The target was the pre-rRNA-processing protein TSR2 homolog from Strongyloidea.

Target sequence: MASETVYPQEWKQVVDRVIVSWSGYQLGVDFSSGGPETLAKDEWFKEVVAEYIFTARGLKAEDLEDWLNNVLYTEFNLILEDDSVYPTAVFFLEALGYV

Starting minibinder: LLNELIKLVFQTFKEAREQLEEKGISDEEGIKEYLKDYVEDFLEIVDKAGLDEDEKEMVIINIRNKVKFVIKILKASQ

Here is the predicted structure of the unmutated complex.
């Protein structure tokens, strides 16, 4: 249990709120696009997004967009064609600057 | 280069998860043992890729999170 979170709980709360508000992603979860384990994947997604963005503080929005699309495609079988991934990546990076 | 390696992490561990599912391995120790060679091979790739230390850590974080993911998902599927 020596591995603790590397990010403050305030940051995790921001990440959770952004993901919960992300309508394209939430529709994918509602349709169980990740299969029977979609809810477990959703919990993991919130954790990994918080950890990765916090530790990788030099990311550009385009890099984070690519990373998010990789996660969504590989684990949720989800491709968001509503052009929401990039604005969401921008919002994460802007929000990180206030934590 | 960094994004390409992270994509490779995702692809590699998706394939490993599919193999574990096919083999019916869902206990944490069995999963870790199966993934051990994948992790070791990937760490060697990372070491040789010419990444700086921050970039190496970013790839390693993704590997660790994918191992946790595989364990979490396979245990949940039982």
């Amino acid at each position: 249990m020596a591995s603790e979170t590397v990010y403050p709980q305030e940051w995790k709360q921001v990440v959770d709120r952004v993901i919960v508000s992300w309508s394209g992603y939430q529709l994918g979860v509602d349709f169980s696009s990740g299969g029977p384990e979609t809810l477990a994947k959703d919990e993991w997604f919130k954790e990994v997004v918080a950890e990765y963005i916090f530790t990788a503080r030099g990311l550009k929005a385009e890099d984070l967009e690519d990373w998010l699309n990789n996660v969504l495609y590989t684990e949720f079988n989800l491709i968001l064609e509503d052009d929401s991934v990039y604005p969401t990546a921008v919002f994460f990076l802007e929000a990180l600057g206030y934590v | 280069l960094l994004n390409e390696l992270i994509k490779l992490v995702f692809q590699t561990f998706k394939e490993a998860r599919e193999q574990l599912e096919e083999k019916g391995i869902s206990d944490e120790e069995g999963i870790k043992e199966y993934l051990k060679d994948y992790v070791e091979d990937f760490l060697e790739i990372v070491d040789k890729a010419g990444l700086d230390e921050d970039e190496k850590e970013m790839v390693i974080i993704n590997i660790r999170n994918k191992v946790k993911f595989v364990i979490k998902i396979l245990k949940a599927s039982q």

Nothing was measured in a laboratory: every structure and every effect described here was a computational prediction.

The first candidate carried I73R. On the binder's third helix, I73 had rested against target residues E37, A40 and K41. The variant was predicted to bind worse and could not be placed reliably on the target. A long, positively charged side chain may have fitted poorly beside K41.

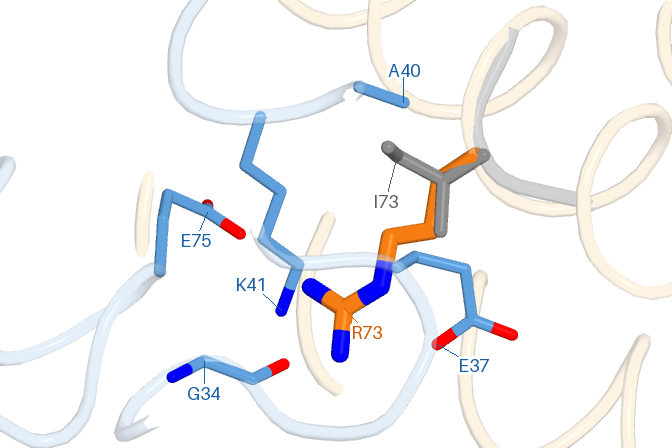
I73R overlaid on the earlier pose near target E37, A40 and K41, with the old side chain gray, the new one orange and target residues blue. In every panel, a dashed line is a polar contact in that particular model; only those that persist from model to model count as bonds in the text.

Next came I6V+I73S. On the binder's first helix, I6 had grazed target Y52 and W67, while I73 met E37, A40 and K41. Against the incumbent, still the starting design, the pair lost on predicted binding. The binding arrangement was again uncertain. Both replacements removed nonpolar surface, a plausible cost, but neither could be blamed alone.

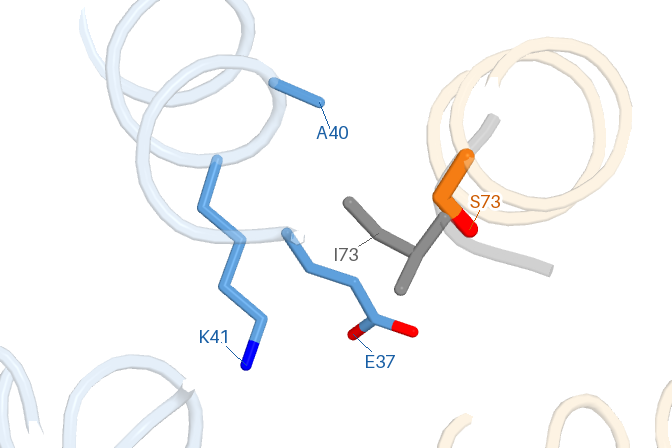
I73S beside target E37, A40 and K41.

E57Q removed a charge from a third-helix residue with no consistent target contact. It made essentially no difference to computed binding. Glutamine also stayed clear of the target, and the incumbent was kept.

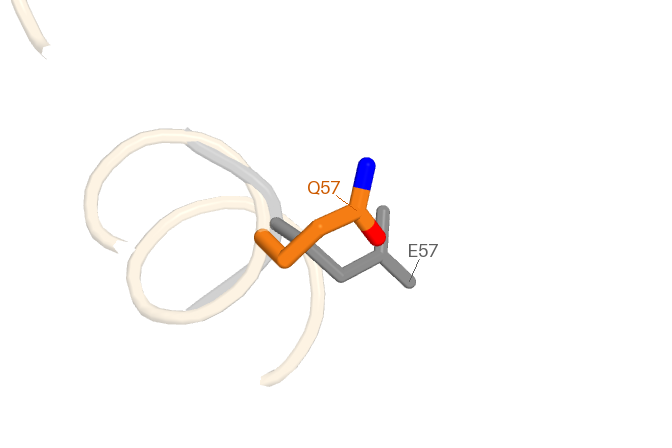
E57Q, with no target residue near enough to draw.

N65R changed the middle of the third helix, where N65 had touched target V48, hydrogen-bonded to E51 and made a backbone hydrogen bond with W44. With this replacement, predicted affinity fell sharply. No dependable model of the complex emerged. Although arginine might have paired with E51, its long, charged side chain perhaps could not settle among the nonpolar neighbors.

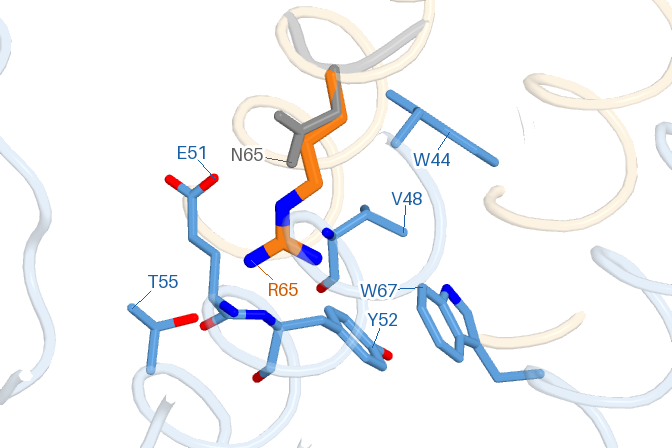
N65R overlaid on the earlier pose among target W44, V48, E51, Y52, T55 and W67.

In K14W+F69M, the first-helix K14 had only brushed target T74, whereas the third-helix F69 had lain against K41, W44 and E75. Applied to the incumbent, the pair disfavored modelled binding. The binder's placement became uncertain, leaving no contacts to show whether the bulky tryptophan, the flexible methionine or both were responsible.

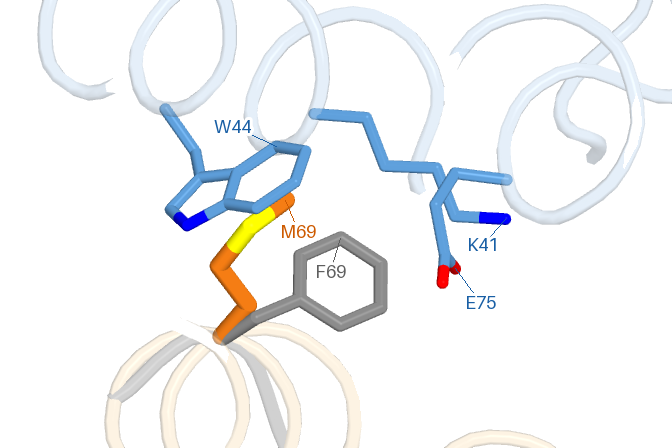
F69M overlaid on the earlier pose beside target K41, W44 and E75.

S77R lengthened a residue at the end of the third helix that had just reached target E37. The variant was expected to bind about equally well. R77 leaned on E37 and formed a salt bridge, but the binder's E21 also came near that like charge. This repulsion, or exposure to water, may have cancelled the benefit, and the replacement was dropped.

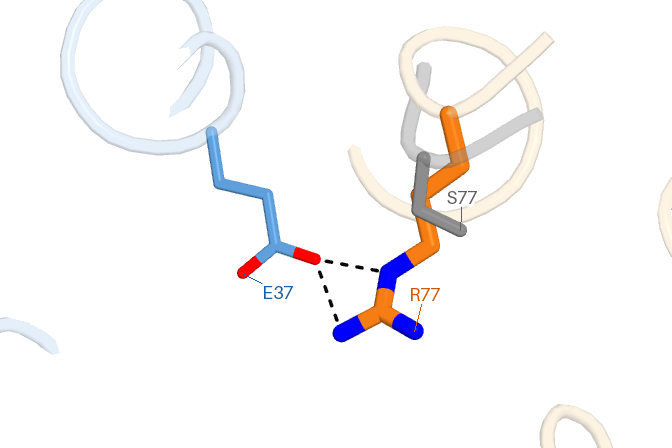
S77R beside target E37.

F69L altered the binder's contact with target K41, W44 and E75. Against the incumbent, it won by a wide margin on predicted binding and was carried forward. Leucine kept the same partners, and the binder's R64 gained contact with target S3. These contacts hardly explained so large a gain, though a compact, branched side chain may have seated better against W44.

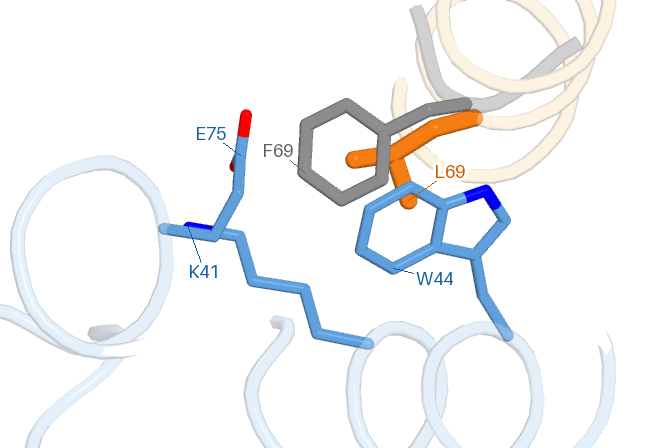
F69L beside target K41, W44 and E75.

N65F+K66Q changed adjacent third-helix residues. N65 had engaged target W44, V48 and E51, while K66 had touched W44 and formed a salt bridge with E75. The pair greatly improved computed binding, and this candidate became the incumbent. F65 retained the backbone hydrogen bond with W44 and nestled among W44, V48, E51, Y52 and W67, while Q66 hydrogen-bonded to E75. Filling an aromatic-rich hollow was a plausible reason, although the replacements' shares were not separated.

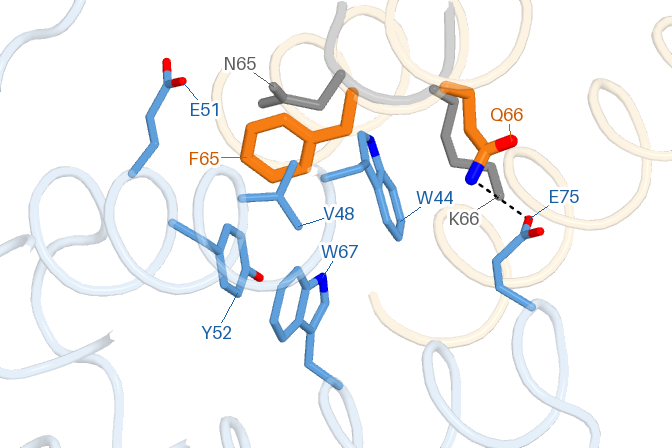
N65F+K66Q among target W44, V48, E51, Y52, W67 and E75.

E57Q+I61L lay earlier on the same helix, where E57 had skimmed target T55 and I61 had rested on E51, Y52 and T55. With both in the binder, predicted affinity held, and neither was adopted. L61 kept isoleucine's partners, suggesting that similar nonpolar shapes served equally. Q57 made no lasting contact, and the hydrogen bond between binder Q66 and target E75 disappeared at no evident cost.

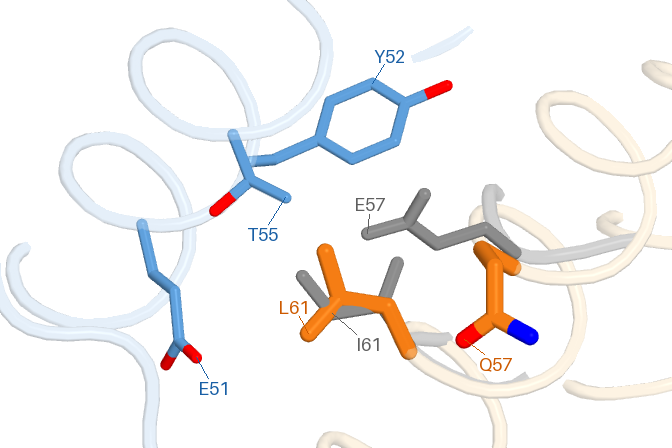
E57Q+I61L near target E51, Y52 and T55.

F10M+M58K involved two helices. F10, on the first, had contacted target W44, V71, T74 and E75, and M58, on the third, had touched A56. Applied to the incumbent, the pair favored modelled binding, and both were kept. M10 lay along W67, N70, V71 and T74, while K58 touched Y52 and A56 and hydrogen-bonded to the backbone of target R57. Methionine's flexibility and lysine's polar tip could each have helped, but neither was tested alone.

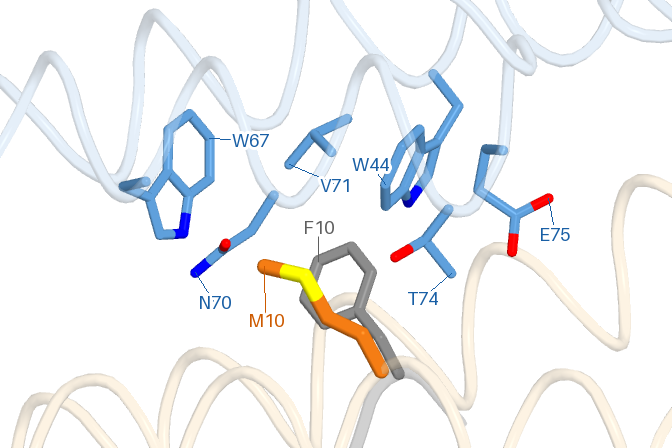
F10M among target W44, W67, N70, V71, T74 and E75.

F65Q replaced the ring that sat against target V48, E51, Y52 and W67. The variant was predicted to bind worse and was discarded. Glutamine hydrogen-bonded to W44 and E51 and touched W44 and V48, but lost Y52 and W67. Hydrogen bonds apparently could not make up for aromatic packing, consistent with the earlier results for asparagine and arginine here.

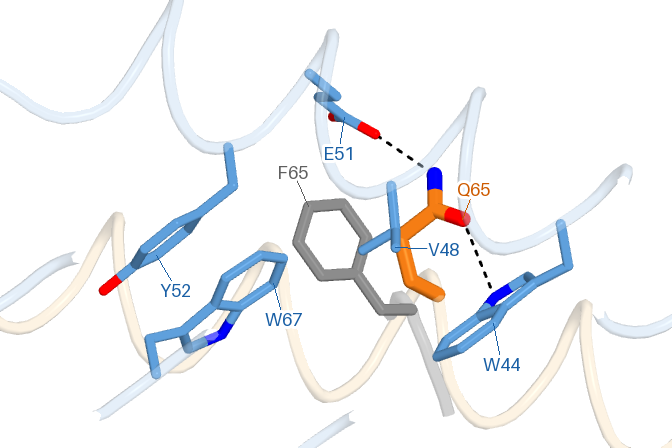
F65Q among target W44, V48, E51, Y52 and W67.

In Q11K+I61P, the first-helix Q11 had lightly touched target T74, and I61 had covered E51 and Y52. Against the incumbent, the pair lost on computed binding. Neither new residue held a target contact, and the binder's K58 no longer lay against Y52 and A56. Proline, which lacks a backbone NH, may have distorted the third helix, though a cost from K11 could not be excluded.

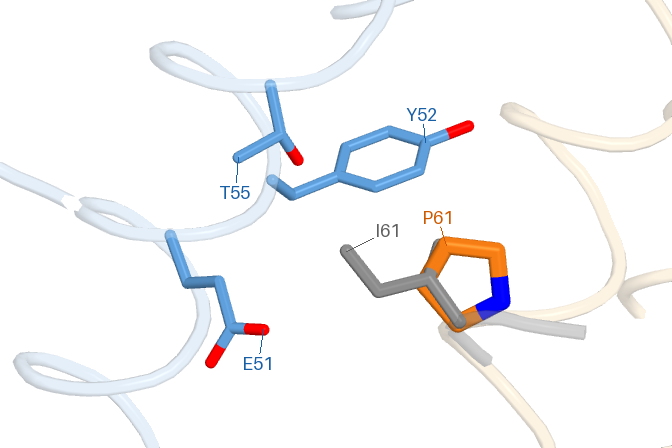
I61P near target E51, Y52 and T55.

E57Q was then tried alone on this incumbent, whose E57 made only glancing contact with target R57. It left predicted binding about unchanged. Q57 had no stable partner, and a new salt bridge between binder R64 and target E51 brought no evident gain. The charge at binder position 57 seemed dispensable.

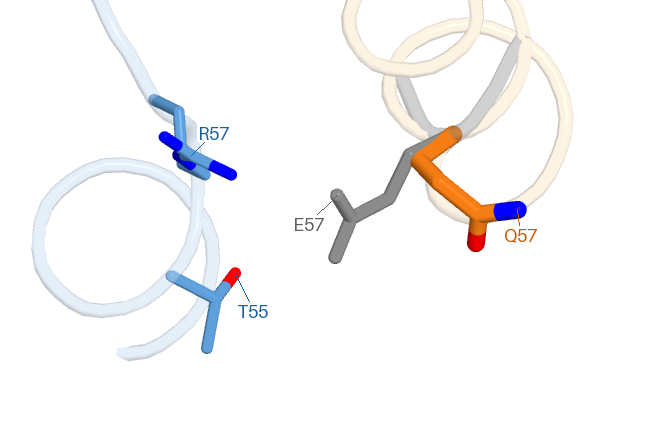
E57Q near target T55 and R57.

I61L was also tried alone, changing the side chain against target E51 and Y52. Expected affinity stayed level. Leucine kept Y52 and traded E51 for T55 and A56, suggesting that this patch accepted either branched, nonpolar residue. The incumbent retained isoleucine.

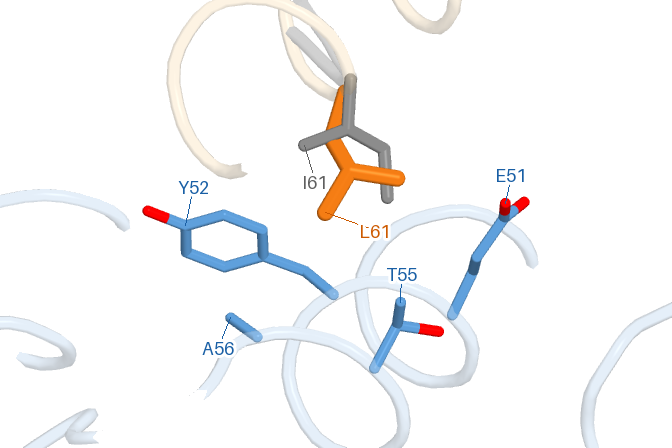
I61L beside target E51, Y52, T55 and A56.

E57Q+R64K paired the residue grazing target R57 with a third-helix arginine that had no regular partner. Applied to the incumbent, the pair was neutral for modelled binding and was not kept. Q57 stayed free, while K64 formed a salt bridge with target E51. Competition from water may have made that bridge worth little.

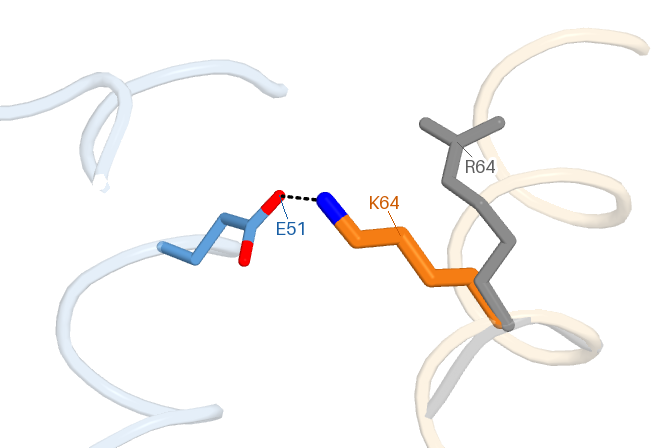
R64K beside target E51.

Q19R+R64K changed residues on the first and third helices, neither of which had consistently touched the target. The variant was predicted to bind about as well as the incumbent, which stood. R19 found no partner, and K64 again bridged to target E51, supporting the inference that this charge pair added little.

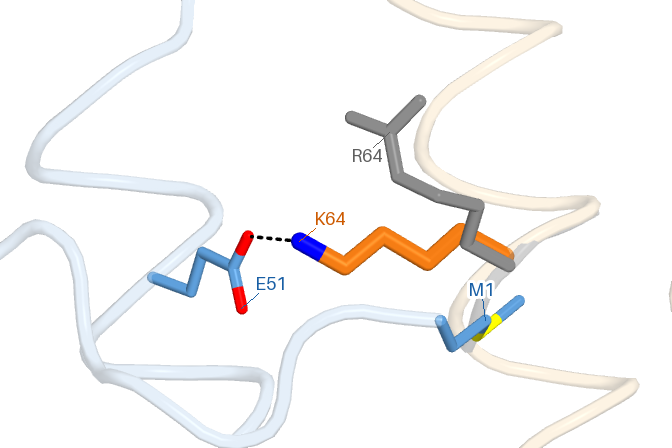
R64K with target M1 and E51.

The best design overall carried F10M+M58K+N65F+K66Q+F69L. It was predicted to bind far better than the starting design, with a confidently modelled interface.

Final sequence: LLNELIKLVMQTFKEAREQLEEKGISDEEGIKEYLKDYVEDFLEIVDKAGLDEDEKEKVIINIRFQVKLVIKILKASQ

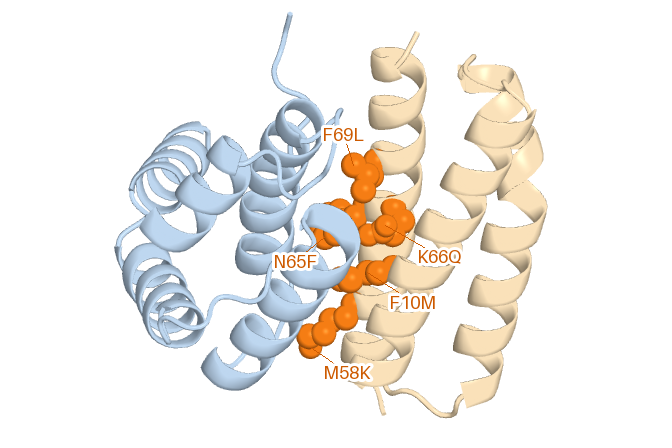
The whole final complex, with the target pale blue, the binder pale orange and side chains differing from the start shown as orange spheres.

The predictions favored a nonpolar center on the binder's third helix: an aromatic ring at 65 against target V48, Y52 and W67, and leucine rather than phenylalanine at 69 against W44. On either side, they favored isoleucine at 73 beside target E37 and K41, and isoleucine or leucine at 61 against Y52. Methionine at 10, lying along target W67, N70, V71 and T74, was favored together with lysine at 58, which reached the backbone of target R57. Glutamine at 66 was supported only alongside F65.

Polar contacts surrounded this center, including binder N62 with target W67 and salt bridges from binder R17, K68 and K72 to target E75, E47 and E43, respectively, though none was tested by replacement. Extra bridges from binder positions 64 and 77 brought no predicted gain, nor did removing the charge at 57. The predictions argued against polar or charged side chains at 65 and arginine at 73. Less firmly, because each came with another replacement, they also argued against serine at 73 and proline at 61.